Designing a minibinder against the solute receptor yiaO

How does a small protein bind a surface that mixes oily side chains, charged groups and exposed backbone? Covering hydrocarbon is generally favorable, but a polar group stripped of its water needs a new partner. That is the problem posed by this site on the extracytoplasmic solute receptor protein yiaO from Faecalibacterium prausnitzii. Every structure and binding effect here comes from computation, not experiment.

The target sequence is: MLDSGARSFYTKATAIRTPADLKGLKIRTMDSQMAIDMMNCLGGSATVMGYSDIYTGMQQGVIDGAENNVTALRDHGDVTKYYCFDEHTRIPDMVVIASSVWNKFSDEQKSIVSECAATATEEYKDAWKKFEDEVLDKAVNQNGVELIKDVDIAAFQAAVQPIYDNLKTSNPTTYAVVEEIRAMA

The starting binder, 64 residues with three helices, is: MISDLDETEKEIEKEIERMKEKGNKNYDFVKELYDDLMSQISDESTGKYFWVLLFFLPLLKRLQ

Modelled complex:
Amino acid sequence: MLDSGARSFYTKATAIRTPADLKGLKIRTMDSQMAIDMMNCLGGSATVMGYSDIYTGMQQGVIDGAENNVTALRDHGDVTKYYCFDEHTRIPDMVVIASSVWNKFSDEQKSIVSECAATATEEYKDAWKKFEDEVLDKAVNQNGVELIKDVDIAAFQAAVQPIYDNLKTSNPTTYAVVEEIRAMA
Amino acid sequence: MISDLDETEKEIEKEIERMKEKGNKNYDFVKELYDDLMSQISDESTGKYFWVLLFFLPLLKRLQ
Repeated sequence: MLDSGARSFYTKATAIRTPADLKGLKIRTMDSQMAIDMMNCLGGSATVMGYSDIYTGMQQGVIDGAENNVTALRDHGDVTKYYCFDEHTRIPDMVVIASSVWNKFSDEQKSIVSECAATATEEYKDAWKKFEDEVLDKAVNQNGVELIKDVDIAAFQAAVQPIYDNLKTSNPTTYAVVEEIRAMA
Repeated sequence: MISDLDETEKEIEKEIERMKEKGNKNYDFVKELYDDLMSQISDESTGKYFWVLLFFLPLLKRLQ
């Protein structure tokens, strides 16, 4: 399980501090029911498009913003005015090996893979944090992105609670990890 | 350090191709693993992508 940080809104012209600030904005989401449901919970308007279309969509005004962890600013920093730390969702990811692939490996190969995977997972948290900091530094200092931190985070998280409730049913394993992350906080 | 993810990906792919050219016995294993892991990565999965690169660098050194 990989924690890539919380997802937050970033926009070309509008600072977002409460869910009400999303009204009238066209926000790109990925083509997933969870992302569409998240926007409905927040009272915003989802515009589904591929990640590769976001830059042009923001540049041309087809969308007003998108949402992701801070590392999206690596790609979109120069079309972004505000990165707003609303932290509406934080759901861990998984990297998996298909069983049909794994079952072809020798015991020695499986052992090497498992050792390298454990090492990469152990190093990930600090390396990812450093990468996030580098992306943010460039976004602020080279692209002029403004970080909005005076955000009503509790309002965003309360509004999206149905997303977490549905996750408990649809993906109990991921939900258990989410609860562990919340308990440490 | 993975400060340039695109460059690191290209270096990994180049090293895998060198394994094929040299007849390395681990080529089929590495190629199949790489294709499987990369197939689950979208443009939006930067965390997964970052982890896969962290994983492959030491893996390829172990298999030389």

Each candidate makes one or more replacements in the working design, the best binder so far, and is compared with it.

Here is what Asp6→Glu does to this binder: it raises predicted affinity. In the first helix, aspartate only grazes target Arg74. Glutamate, one methylene longer, forms a salt bridge with it, so reach is the likely explanation. Glu6 enters the working design.

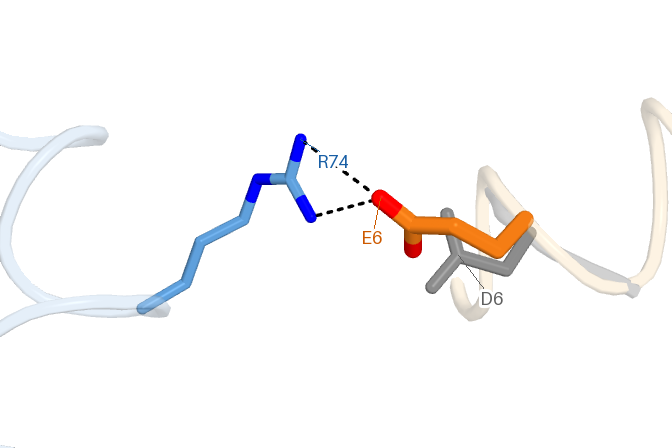
Asp6→Glu beside target Arg74, with the old side chain gray, the new one orange and the target blue. Each close-up shows one of several predicted models, with close polar atoms joined by dashes; a bond that most other predictions lack is treated as absent in the text.

For Leu5→Ile/Glu32→Ile/Gly47→Met, predicted affinity falls sharply. Position 5 leaves target Phe131, position 32 loses its salt bridge to target Lys104, and binder Glu6 loses its bridge too. In the third helix, Met47 presses against target Leu2, Ser4, Tyr124 and Trp128, which glycine only skims. The added packing apparently cannot offset the losses.

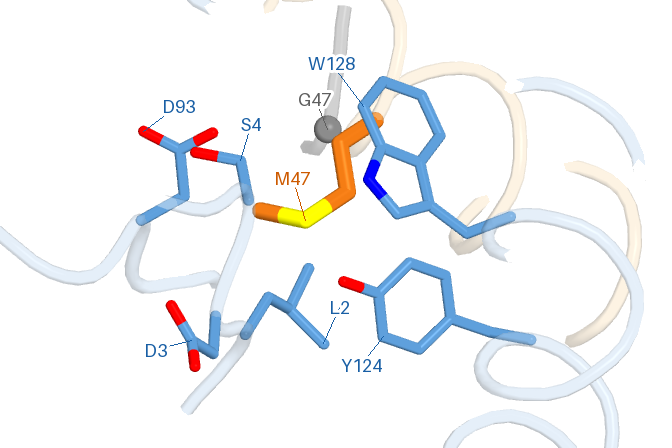
Gly47→Met among target Leu2, Asp3, Ser4, Asp93, Tyr124 and Trp128.

Asp4→Tyr is expected to weaken binding. Neither side chain holds a lasting contact from this loop position, and binder Ile2 actually gains one with target Arg74. The contacts do not explain the result.

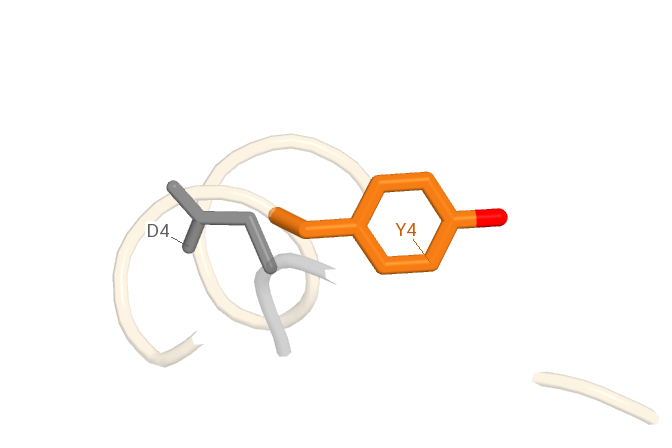
Asp4→Tyr, with no target residue near enough to draw.

The binder bearing Leu5→Phe/Gln40→Met/Asp43→Glu is predicted to engage the target less tightly. Phe5 adds contact with target Arg74, but binder Glu6 loses its bridge there. Glu43 gains a hydrogen bond to the backbone of target Ser52, while Met40, lacking glutamine's amide, gives up one to the backbone of target Val96. The polar losses may outweigh the gains.

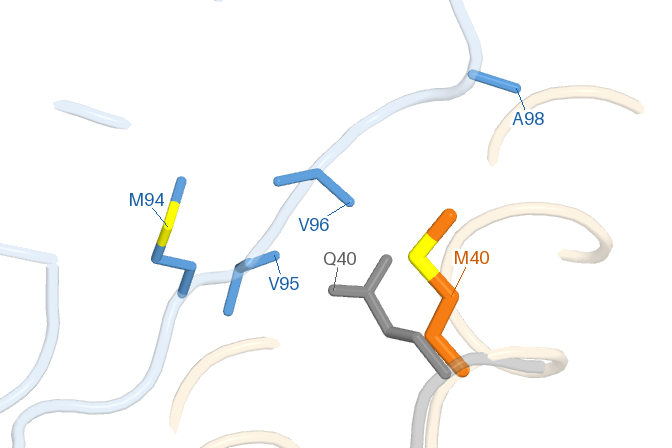
Gln40→Met near target Met94, Val95, Val96 and Ala98.

Phe50→Ile seems, in the model, to diminish affinity greatly. From the third helix, the ring lies against target Tyr124, Ala127, Trp128 and Phe131. Isoleucine misses the alanine, and binder Glu44 loses its bridge to target Arg7. A broad, flat ring probably fits this aromatic patch better than a short, branched chain.

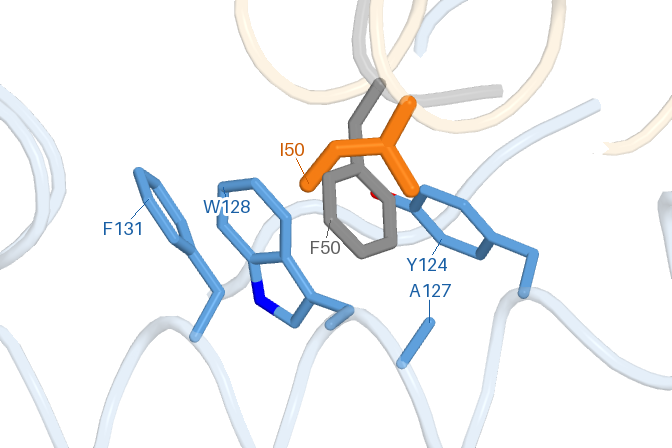
Phe50→Ile against target Tyr124, Ala127, Trp128 and Phe131.

Leu33→Ala/Asp36→Ser/Phe55→Tyr lowers predicted affinity by a wide margin. In the second helix, alanine surrenders most of leucine's packing against target Ile97 and Phe105, and serine loses aspartate's hydrogen bond to the backbone of target Ala98. Tyr55 trades target Val113 for Ala120. Shortening two interface side chains plausibly hurts, though the three effects cannot be separated.

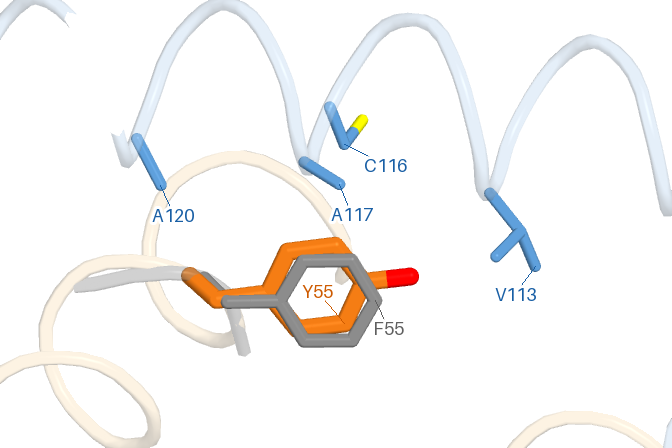
Phe55→Tyr near target Val113, Cys116, Ala117 and Ala120.

For Phe50→Ile/Phe55→Tyr/Leu59→Asp, computed affinity falls. Tyr55 keeps phenylalanine's partners, but Ile50 loses target Tyr124 and Ala127, and Asp59 only brushes target Cys116, where leucine rests. The third helix's nonpolar face is probably a poor home for a charge.

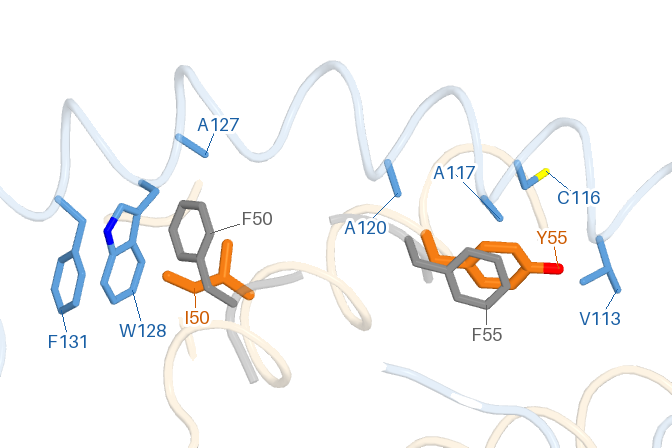
Phe55→Tyr and Phe50→Ile with target Val113, Cys116, Ala117, Trp128 and Phe131.

Phe55→Asp is expected to weaken binding. The ring covers target Val113, Cys116 and Ala117, whereas aspartate packs against only the cysteine. Its new hydrogen bond to the backbone of target Ala117 presumably cannot repay the lost packing and the cost of dehydrating a carboxylate.

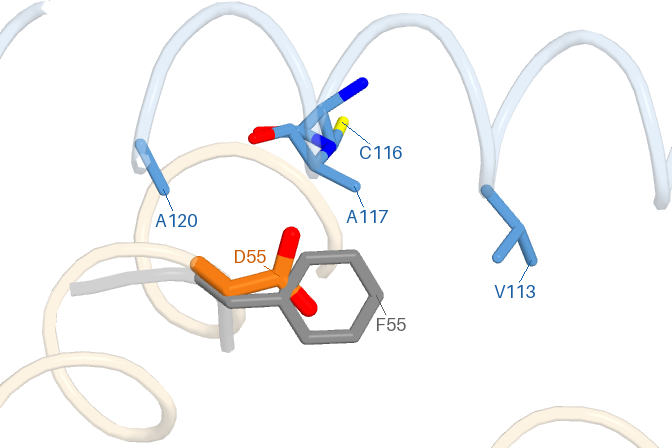
Phe55→Asp beside target Val113, Cys116, Ala117 and Ala120.

The binder bearing Lys48→Arg is predicted to engage the target about as tightly as the working design. Both third-helix side chains touch target Asp93 and Val95 and hydrogen-bond to the backbone of target Met94. Arginine adds a salt bridge to that aspartate without clear benefit, so Lys48 stays.

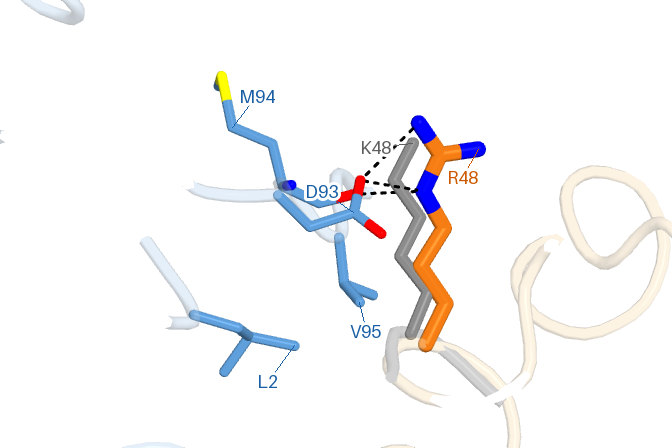
Lys48→Arg near target Leu2, Asp93, Met94 and Val95.

Glu6→Lys/Leu33→Tyr/Tyr49→Ala seems to diminish modelled affinity severely. Tyr33 keeps leucine's partners and adds target Val101 and Val113. However, reversing the charge at position 6 removes the bridge to target Arg74, and Ala49 loses a glancing contact with the same arginine. The reversal is a plausible contributor, but it is not tested alone.

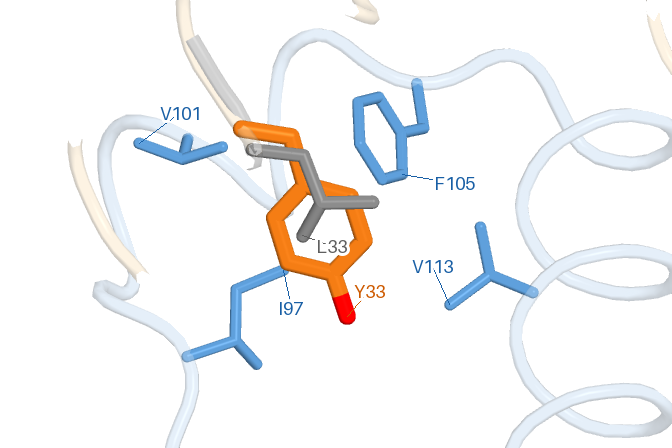
Leu33→Tyr among target Ile97, Val101, Phe105 and Val113.

Glu32→Ala/Phe55→Tyr/Arg62→Ala lowers predicted affinity. The alanines erase salt bridges to target Lys104 and Glu115, respectively. Tyr55 gains a hydrogen bond to the backbone of target Val113, apparently too little compensation.

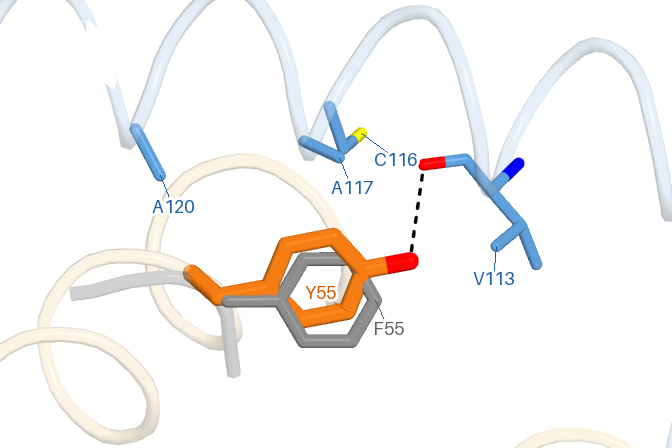
Phe55→Tyr alongside target Val113, Cys116, Ala117 and Ala120.

For Asn26→His/Phe29→Met/Pro58→Leu, predicted affinity rises. In the second helix, His26 rests on and hydrogen-bonds to target Gln109, which asparagine scarcely reaches, while Met29 keeps the ring's contacts with target Phe105, Gln109 and Val113. Proline only skims target Cys116, but Leu58 settles onto target Thr119 and Ala120. Removing proline may also steady the third helix by restoring a backbone hydrogen-bond donor. No single replacement can take the credit, and all three enter the working design.

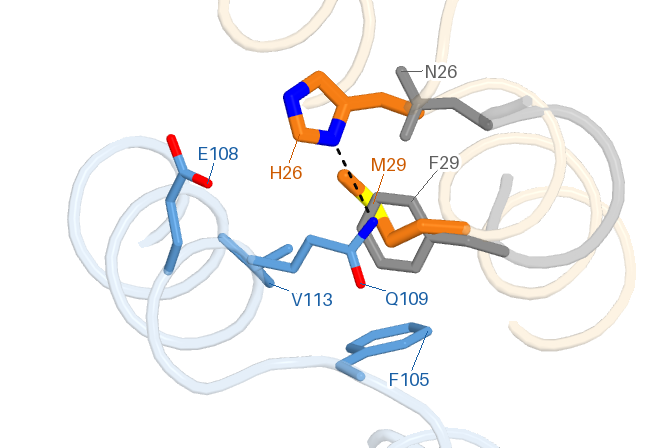
Phe29→Met and Asn26→His near target Phe105, Glu108, Gln109 and Val113.

Gly47→Trp is expected to weaken binding greatly. The indole contacts target Leu2, Ser4, Asp93, Met94, Val95 and Trp128, but binder Leu5, Met29 and Lys48 each lose a packing contact. Bulk here may push the partners out of their fit, which would also agree with the Met47 candidate.

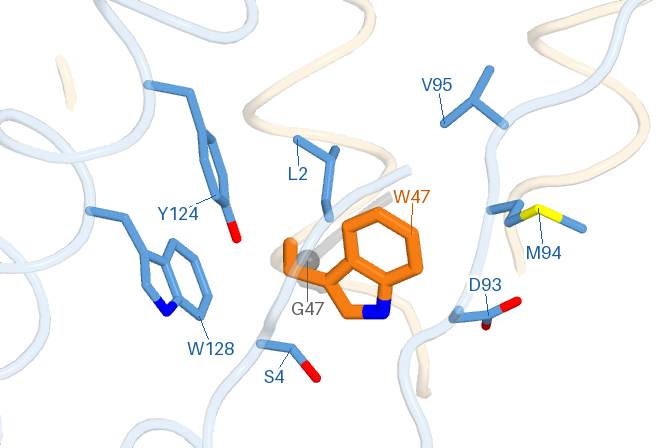
Gly47→Trp among target Leu2, Ser4, Asp93, Met94, Val95, Tyr124 and Trp128.

The binder bearing Ile2→Val/Asp36→Asn/Glu44→Arg is predicted to hold the target less tightly. Position 2 remains marginal, and Asn36 preserves aspartate's contacts. In the loop before the third helix, Arg44 forfeits salt bridges to target Arg7 and Arg28 and packing against target Met30. Facing arginines with another positive charge is the likeliest trouble.

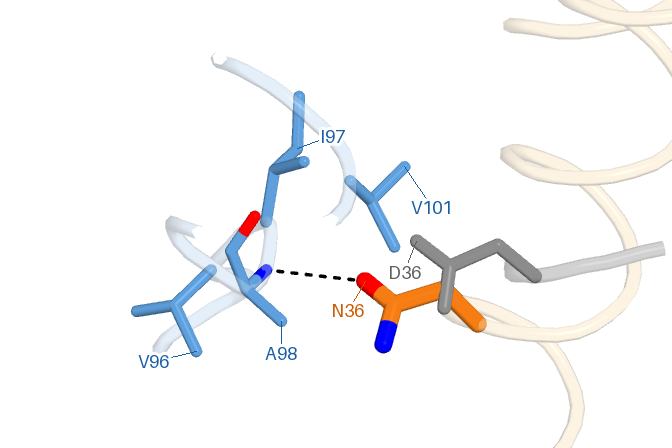
Asp36→Asn beside target Val96, Ile97, Ala98 and Val101.

Glu44→Gln seems to diminish computed affinity. Glutamine still touches target Met30 but loses target Tyr51 and both arginine bridges. Because the side chains are nearly the same size, this single replacement suggests that the negative charge itself matters.

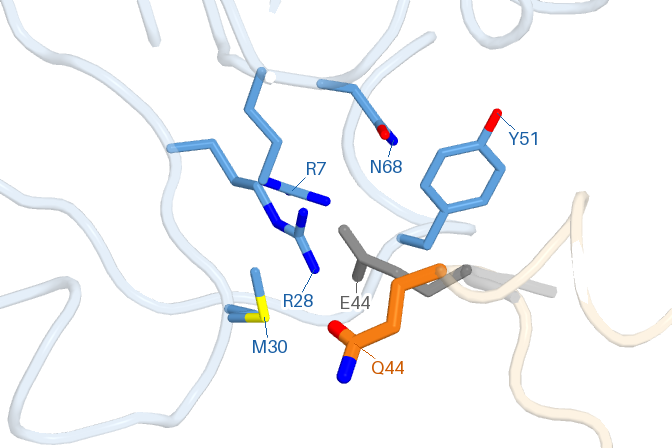
Glu44→Gln near target Arg7, Arg28, Met30, Tyr51 and Asn68.

For Glu44→Thr/Phe50→Tyr/Leu63→Val, predicted affinity falls. Tyr50 retains the aromatic patch, and Val63 still meets target Ile112. Thr44 keeps the packing against target Met30 and Tyr51 but neither salt bridge, again pointing to the missing charge.

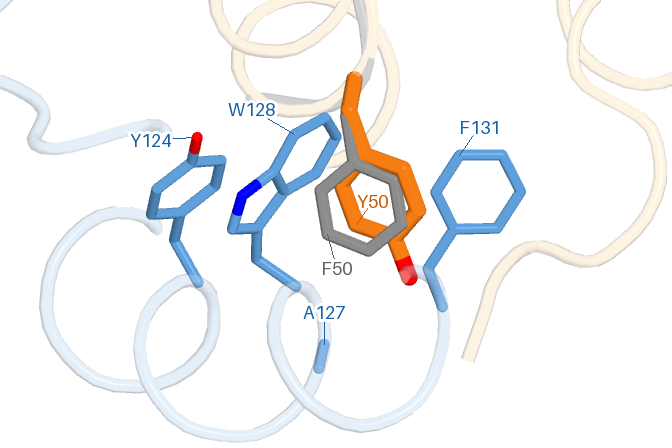
Phe50→Tyr against target Tyr124, Ala127, Trp128 and Phe131.

The best design overall carries Asp6→Glu/Asn26→His/Phe29→Met/Pro58→Leu. It is predicted to bind better than the start, with a confidently modelled interface.

Its sequence is: MISDLEETEKEIEKEIERMKEKGNKHYDMVKELYDDLMSQISDESTGKYFWVLLFFLLLLKRLQ

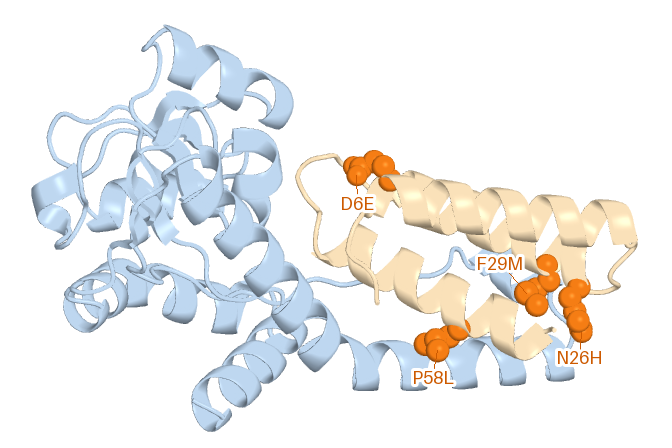
The final complex, target pale blue and binder pale orange, with side chains that differ from the start as orange spheres.

The predictions favor a nonpolar face on the binder's third helix: Phe50 on the aromatic patch, Phe55 over target Val113, Cys116 and Ala117, and leucines at 54, 58 and 59. Binder Trp51 also packs broadly, though it is never varied. On the second helix, Met29 and Leu33 cover target Phe105, His26 pairs with target Gln109, and Asp36 and Gln40 hydrogen-bond to the target's backbone.

Around this core, the predictions favor complementary charges with enough reach. The clearest cases are binder Glu6, facing target Arg74, and binder Glu44, facing target Arg7 and Arg28. Binder Glu32 and Arg62 supply further bridges, and position 48 accepts lysine or arginine. The changes to avoid are bulk at Gly47, loss of the ring at 50, a carboxylate at 55 and loss of the negative charge at 44.